Biochemist: The target is the Co2+/Mg2+ efflux protein ApaG from a Saprospirales bacterium: MIWQTTNGITIEIASRYEAEHSKSLLKKYVHSYQVNVINDNEHAVQLLRRHWFIHDSDQTIREVEGSGVIGVQPIIRPGGNHTYMSWSVLHTAIGKMHGNYTMLNLDSNKEYVVKIPEFPLVADHILN

The starting design is a 63-residue minibinder: QSLLKIAKKIVRDKFIELQKTGFNLFASDNDPNVKLFRFLRSAAIELNDMDEDDDDEDSLDFH

The predicted pose of the binder on its target:
């Protein structure tokens, strides 16, 4: 479990290498991950946009950005959270992801950036 | 191809619906929602491989 807090918003990440669905001879290393967005502010926030940086260990960087997460721009109440799940396919056995969300403070109507903590994506078999 | 786009849309729509269940990805491997997630992930990866013209808007790379 890796986490980072920006302005009362905590981003928690948990990831898992999926050995049974990876095809290392074809350079496909599948990871699943779960994101939990926790709002410890007294105001509601809305997650408007995401921007991801996905690194393979061969210096390749792929960017993914767009509106919301998994088809929604969730509104997260004070003391509430939003959880979603996804996956990433790397072409190398070791890599990482990081990024940011753009949040809207629904009391002030001000947008601000929340950091997604960097987390490693490591194929289990390479550690052994 | 229109069949490939239709298949991608089906997978995307089912994946979005699955998220609404609030399942825990790291629950038991026998959890039906975990199994469905893994099936949709495998289907999405295969569909992305079939589409060599990887348009970001059609991609099943959800993040």
């Amino acid at each position: 479990m890796i986490w980072q807090t920006t302005n009362g918003i905590t981003i928690e990440i948990a990831s898992r290498y999926e050995a049974e669905h990876s095809k290392s001879l074809l350079k496909k290393y599948v990871h699943s991950y779960q994101v939990n967005v926790i709002n410890d502010n007294e105001h509601a926030v809305q997650l408007l946009r995401r921007h991801w940086f996905i690194h393979d260990s061969d210096q390749t960087i792929r960017e993914v950005e767009g509106s919301g997460v998994i088809g929604v721009q969730p509104i997260i109440r004070p003391g509430g959270n939003h959880t979603y799940m996804s996956w990433s396919v790397l072409h190398t056995a070791i890599g990482k992801m990081h990024g940011n969300y753009t949040m809207l403070n629904l009391d002030s109507n001000k947008e601000y950036v929340v950091k997604i903590p960097e987390f490693p994506l490591v194929a289990d078999h390479i550690l052994n | 191809q229109s069949l490939l786009k239709i298949a991608k849309k089906i997978v995307r729509d089912k994946f979005i619906e699955l998220q609404k269940t609030g399942f825990n990805l790291f629950a038991s491997d026998n959890d039906p929602n975990v199994k469905l997630f893994r099936f949709l992930r495998s289907a999405a990866i295969e569909l992305n491989d079939m589409d060599e013209d990887d348009d970001d808007e059609d991609s099943l790379d959800f993040h």

How does it sit?

Structural biologist: Every structure and outcome here comes from prediction, with no binding measured. Two binder helices and the loop between them lie against the target's strands. Binder F15, F37, R41, A44 and F62 gather around target W87, while binder Q19, F23 and L25 meet target M85. The terminal H63 reaches target Y33 and W52.

Biochemist: Classify the effect of Q19→Y on affinity: enhancing, neutral or detrimental?

Structural biologist: Detrimental, by prediction. In helix 1, Q19 rests against target I70 and M85 and hydrogen-bonds to the M85 backbone. Tyrosine yields no reliable pose, perhaps because its ring cannot fit where the amide does. The starting design remains the parent, the best so far.

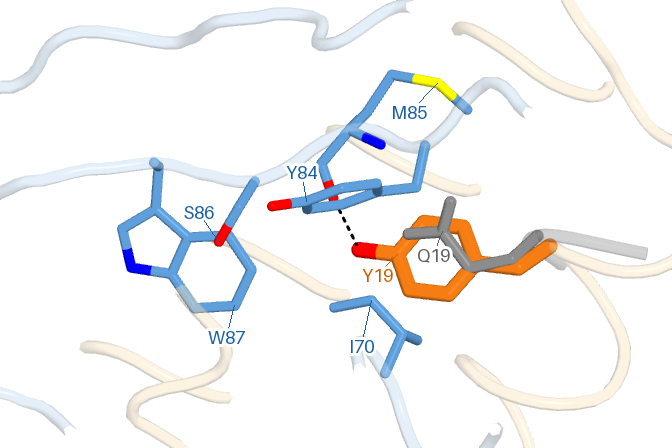
Q19→Y near target I70, Y84 and M85, with the old side chain gray, the new one orange and target residues blue. These views use one predicted model apiece and draw its polar contacts as dashes; the text counts only contacts that most of the models share.

Biochemist: Any binding benefit from D61→N?

Structural biologist: No predicted benefit, no harm. This tail residue loses its salt bridge to target R62 and only grazes target R50, while binder F62 gains a backbone hydrogen bond to target S86. The bridge seems dispensable, but the parent stays.

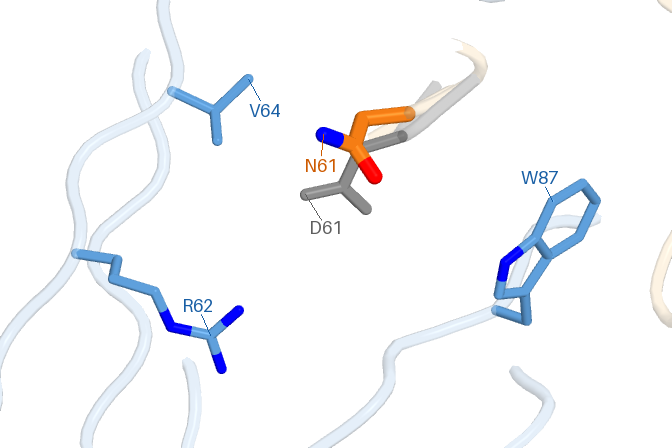
D61→N beside target R62, V64 and W87.

Biochemist: Is F26→Q affinity-enhancing, affinity-reducing or affinity-neutral?

Structural biologist: Affinity-reducing, as modelled. From the central loop, F26 covers target A14, S15, R16 and Q34, whereas glutamine just brushes A14. Binder F62 also slips off target I70. A broad, flat ring probably suits this stretch of sheet better than a flexible polar chain.

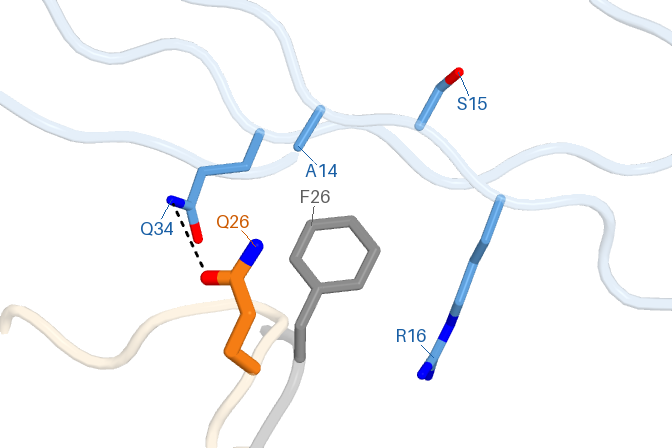
F26→Q with target A14, S15, R16 and Q34.

Biochemist: Is Q1→M with F15→L better, worse or the same as the parent?

Structural biologist: About the same in predicted binding, so neither is kept. Position 1 has no lasting target contact either way. In helix 1, leucine retains F15's contact with target W87 but loses I70, so a smaller hydrophobic residue appears tolerable.

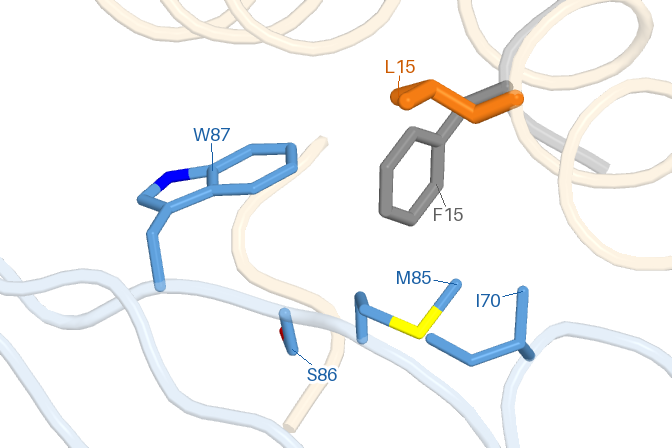
F15→L near target I70 and W87.

Biochemist: How does R38→F compare with the parent?

Structural biologist: It probably matches it in the predictions and isn't adopted. In helix 2, R38 pairs with target E18 but sits near the like-charged target R16. Phenylalanine packs against R16 instead. Losing an attraction and a repulsion together may roughly cancel out.

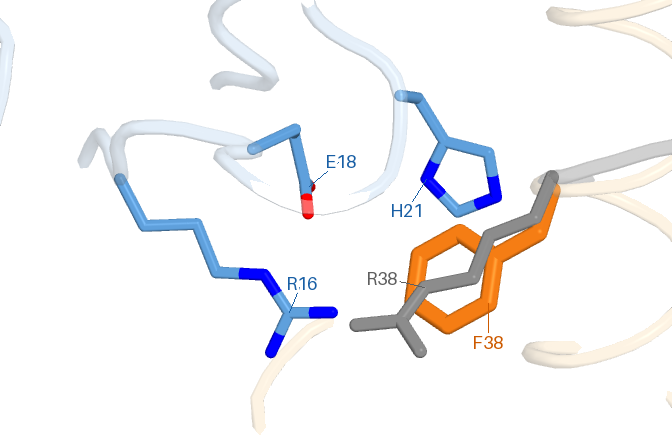
R38→F among target R16, E18 and H21.

Biochemist: True or false: A44→V changes binding very little.

Structural biologist: False; predicted binding deteriorates. Both side chains touch target W87 from helix 2, so the contacts don't explain it. Extra bulk could be awkward there, and valine is also less comfortable in a helix.

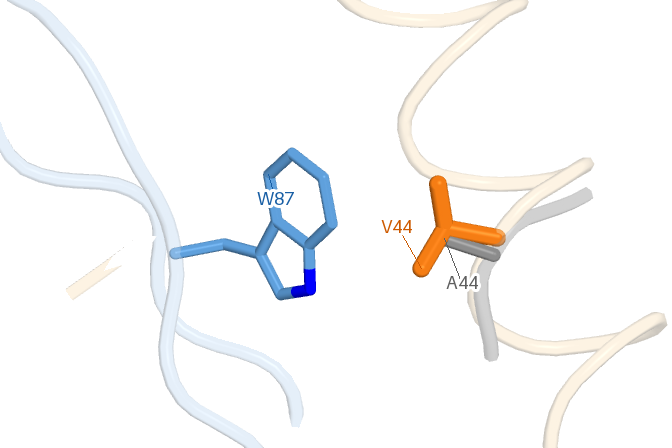
A44→V against target W87.

Biochemist: How would you classify L25→E with I45→D?

Structural biologist: Strongly detrimental in the prediction, with no dependable pose. In the parent, loop residue L25 lies against target S32, Y33, Q34 and M85, and I45 in helix 2 meets target V30 and V89. Burying carboxylates at these sites is probably costly, though their effects can't be separated.

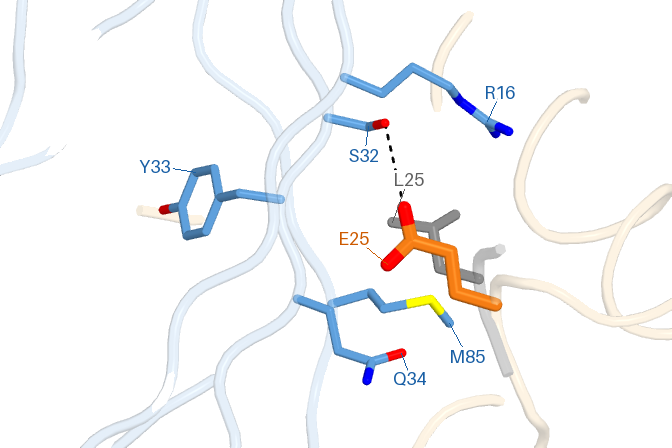
L25→E near target S32, Y33, Q34 and M85.

Biochemist: Does L25→F with R41→E bring any benefit?

Structural biologist: None. It's a large predicted liability, and the binder's placement becomes uncertain. R41 in helix 2 lies along target V30 and W87, hydrogen-bonds to target H21 and S32, and forms a salt bridge with target E18. Glutamate might repel E18, and phenylalanine might crowd L25's site. Either could be responsible.

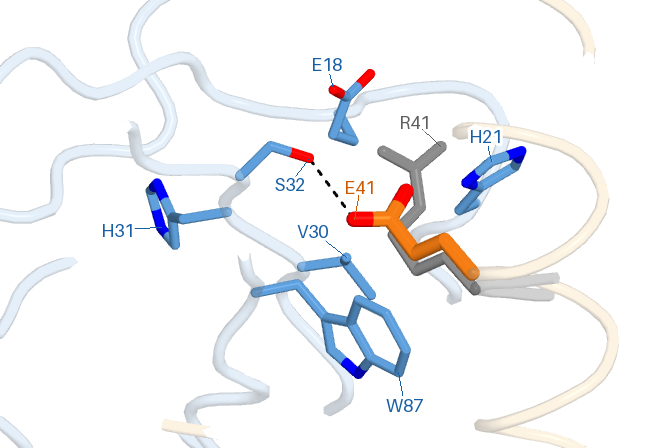
R41→E among target E18, H21, V30, S32 and W87.

Biochemist: Which category does F37→Q fall into?

Structural biologist: Affinity-reducing, by prediction. From helix 2, F37 sits against target S32, M85, S86 and W87. With glutamine, no convincing complex emerges, which suggests this patch needs a hydrophobic partner.

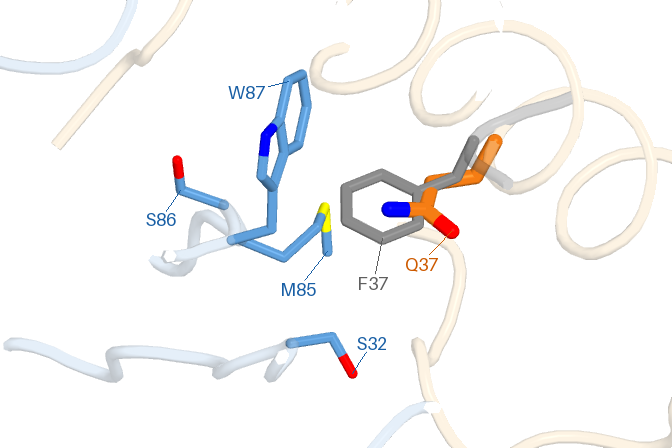
F37→Q with target S32, M85, S86 and W87.

Biochemist: Is L25→H with D29→Y better, worse or the same?

Structural biologist: Worse, as computed, without a trustworthy pose. These loop replacements remove both the leucine beside target M85 and D29's salt bridge to target R16. Each design altering L25 has fallen behind, which hints that leucine matters, but each carries a second replacement.

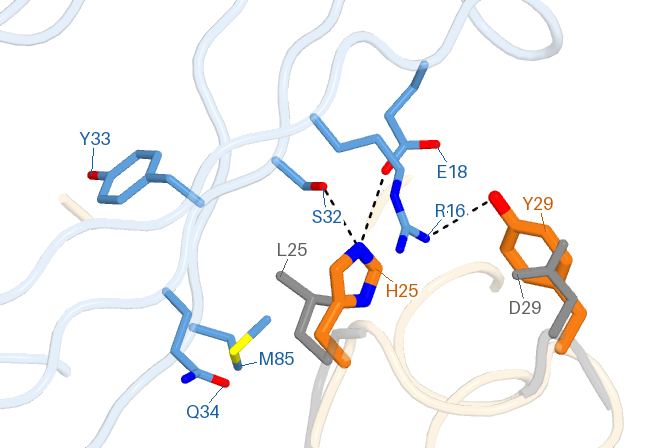
L25→H and D29→Y near target R16, S32, Q34 and M85.

Biochemist: Evaluate R41→V against the parent.

Structural biologist: It probably matches the parent's predicted binding. Valine keeps only the contact with target W87, giving up the salt bridge and hydrogen bonds. Binder R38 and S42 pick up contacts with target H21, which may compensate. Arginine's polar contacts look optional, though the parent is unchanged.

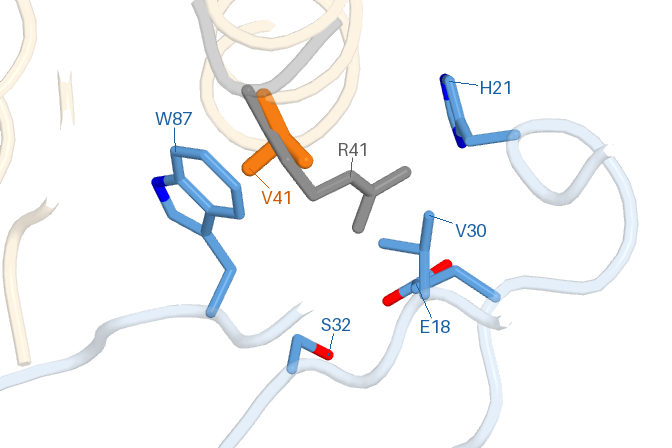
R41→V with target E18, H21, V30 and W87.

Biochemist: True or false: Q19→W with D61→Y makes little difference.

Structural biologist: False; modelled binding deteriorates sharply, leaving no credible pose. The replacements remove the amide at the target M85 backbone and the charge paired with target R62. Given the earlier single replacements, I suspect the bulk at 19 more, but tyrosine at 61 may contribute.

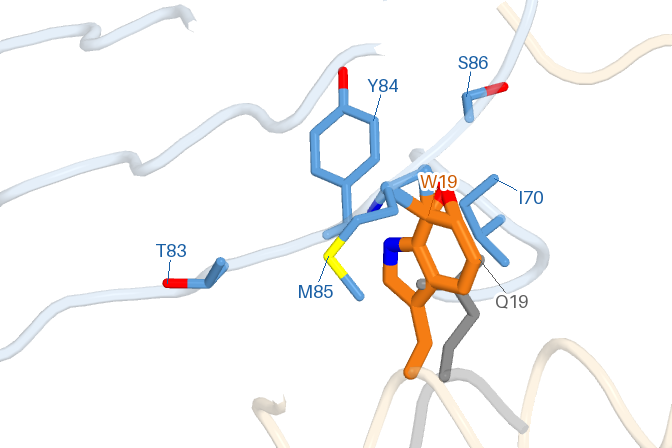
Q19→W near target I70, Y84 and M85.

Biochemist: Is F26→Y with A44→R enhancing, neutral or detrimental?

Structural biologist: Detrimental, by prediction. Y26 preserves the ring's contacts and adds a hydrogen bond to the target A14 backbone, and R44 still touches target W87. However, binder F37 leaves W87, and binder H63 loses its hydrogen bonds to target Y33 and W52. Crowding at 44 would fit the valine result, though the pair leaves the cause open.

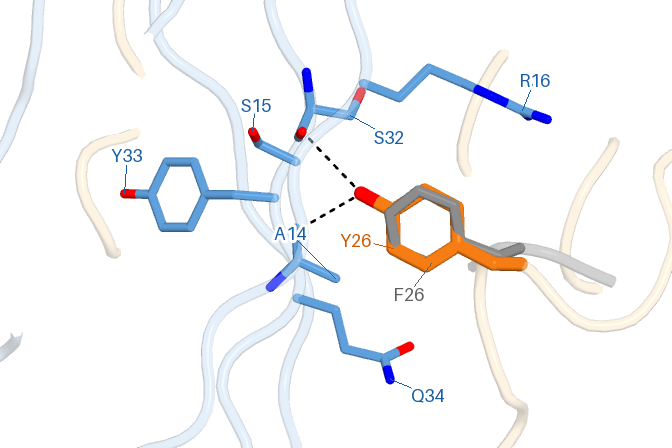
F26→Y beside target A14, S15, R16 and Q34.

Biochemist: Any benefit from A7→K with Q19→N?

Structural biologist: Yes, a predicted benefit, and this becomes the parent. Position 7 in helix 1 makes no sustained target contact before or after. N19 keeps the hydrogen bond to the target M85 backbone and packs against target I70 and now Y84. The shorter amide may fit more snugly, but an indirect contribution from K7 can't be excluded.

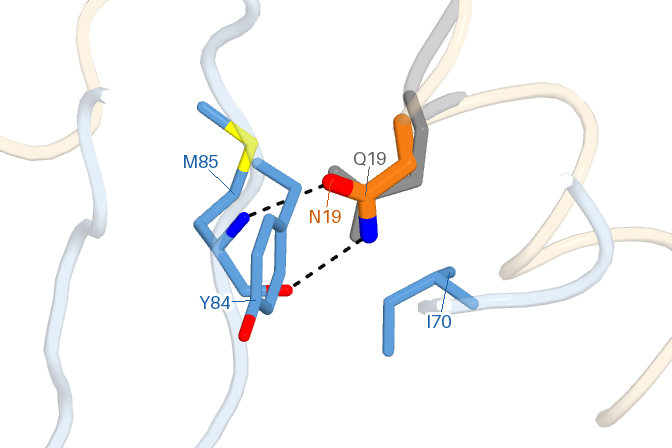
Q19→N with target I70, Y84 and M85.

Biochemist: How do you categorise F15→R with N19→D on that parent?

Structural biologist: Strongly affinity-reducing in the prediction, with no settled pose. Arginine puts a charge where F15 meets target I70, S86 and W87. Aspartate, unlike asparagine, has no side-chain hydrogen to donate to a backbone carbonyl. Either could disrupt helix 1's fit.

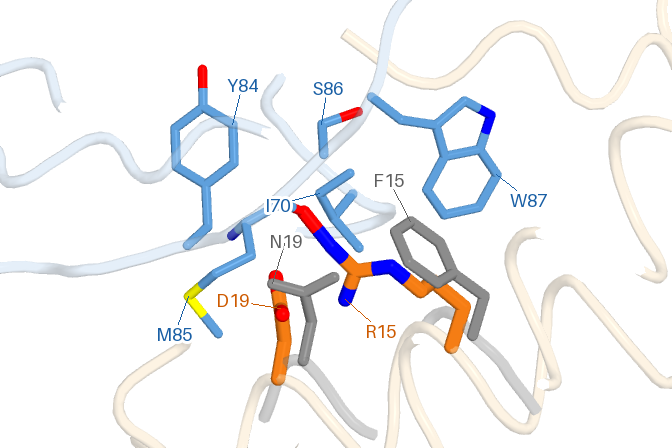
F15→R and N19→D near target I70, M85 and W87.

Biochemist: Is F37→W with D49→Q better, worse or the same?

Structural biologist: Far worse, as modelled. W37 touches the same target residues as phenylalanine, but binder F15 loses target I70. Farther along helix 2, Q49 only skims target K28, with which D49 forms a salt bridge. The larger ring may displace its neighbours, or the lost bridge may matter.

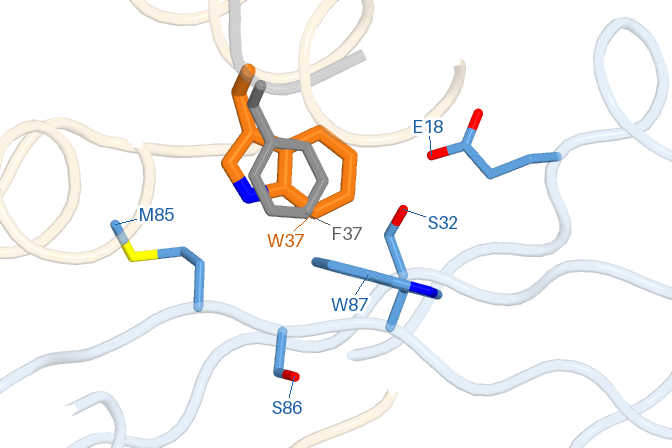
F37→W against target S32, M85, S86 and W87.

Biochemist: How does R41→M measure up?

Structural biologist: It probably outperforms the parent in predicted binding, and it is carried forward. Methionine gives up the salt bridge and hydrogen bonds but packs against target E18, H21, V30 and W87. The site seems to reward a long, uncharged chain. Valine, which reaches only W87, merely holds level with arginine.

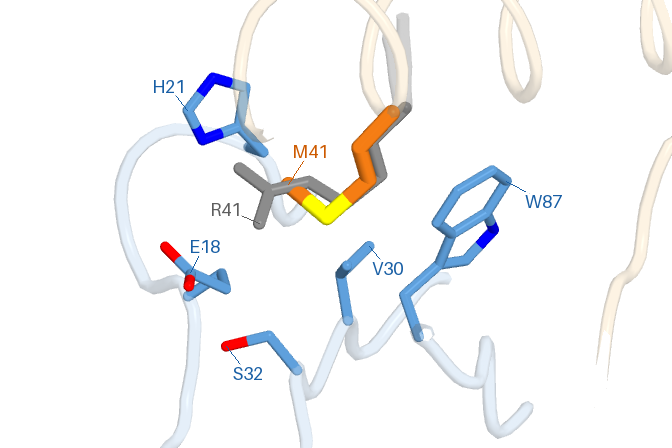
R41→M among target E18, H21, V30 and W87.

Biochemist: True or false: F23→L with L60→K barely changes binding.

Structural biologist: False; predicted binding deteriorates. Loop residue 23 still touches target M85. In the tail, L60 only grazes target W87, whereas K60 meets target V64 and E65 and makes a backbone hydrogen bond to target R50. Meanwhile binder L25 shifts off target S32 and Y33, which may outweigh those gains.

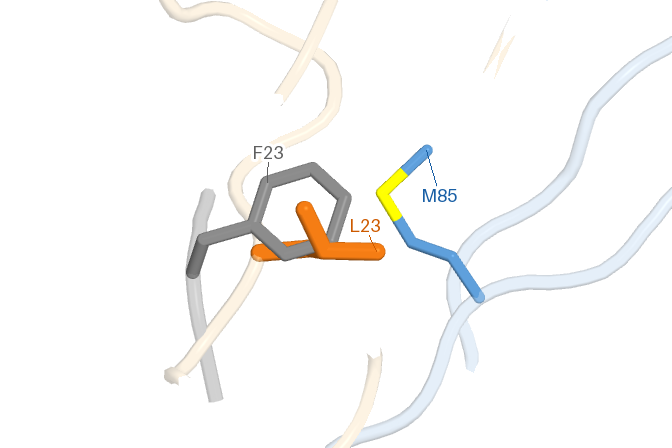
F23→L beside target M85.

Biochemist: And how would you classify F23→I with L60→F?

Structural biologist: Detrimental, by prediction. I23 keeps the contact with target M85, F60 finds no stable partner, and binder F26 loses target Q34. The ring at 23 may help position the central loop, but both designs lacking it also alter position 60.

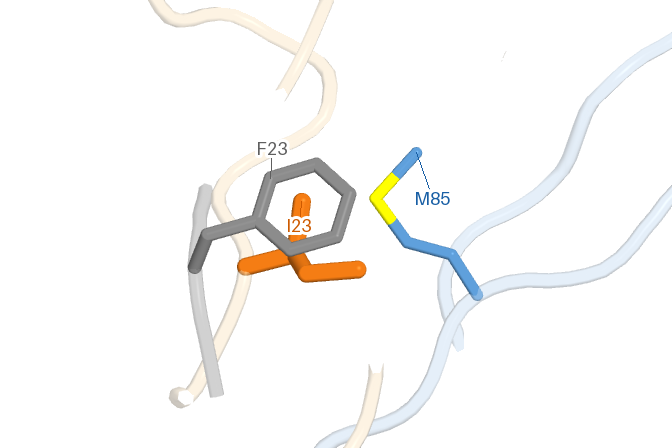
F23→I beside target M85.

Biochemist: Which design comes out best overall?

Structural biologist: The one carrying A7→K, Q19→N and R41→M. Its predicted binding is far better than the starting design's, and its interface is modelled with confidence.

Its sequence is: QSLLKIKKKIVRDKFIELNKTGFNLFASDNDPNVKLFRFLMSAAIELNDMDEDDDDEDSLDFH

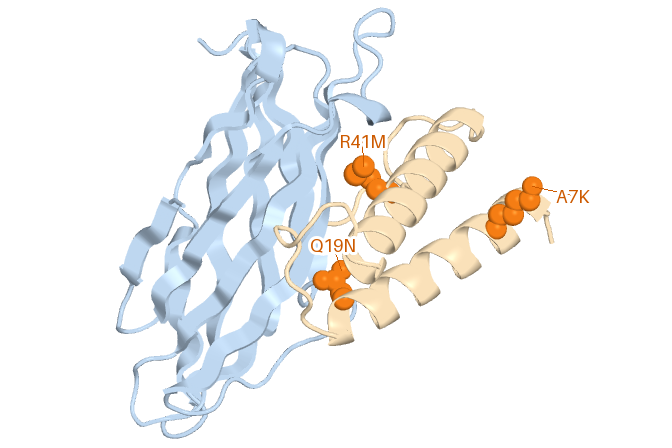
The whole final complex, with the target pale blue, the binder pale orange and side chains that differ from the start as orange spheres.

Biochemist: So what does this target want from a binder?

Structural biologist: The predictions favor hydrophobic cover around target I70, M85 and W87. On the binder, that means phenylalanine at 37, phenylalanine or leucine at 15, methionine at 41 and a small alanine at 44. Position 19 does best with a neutral amide that hydrogen-bonds to the target M85 backbone, and position 26 with a ring over target A14 to R16.

They also favor keeping F23, L25, I45 and D49, though that evidence comes only from paired replacements. Binder I16, F62 and H63 contribute contacts but are untested. The salt bridges from binder 38, 41 and 61 each look dispensable.

Avoid large rings at 19, extra bulk at 44 and glutamine in place of the rings at 26 and 37. More tentatively, avoid new charges at the packed positions 15, 19, 25 and 45, and an acid at 41 facing target E18.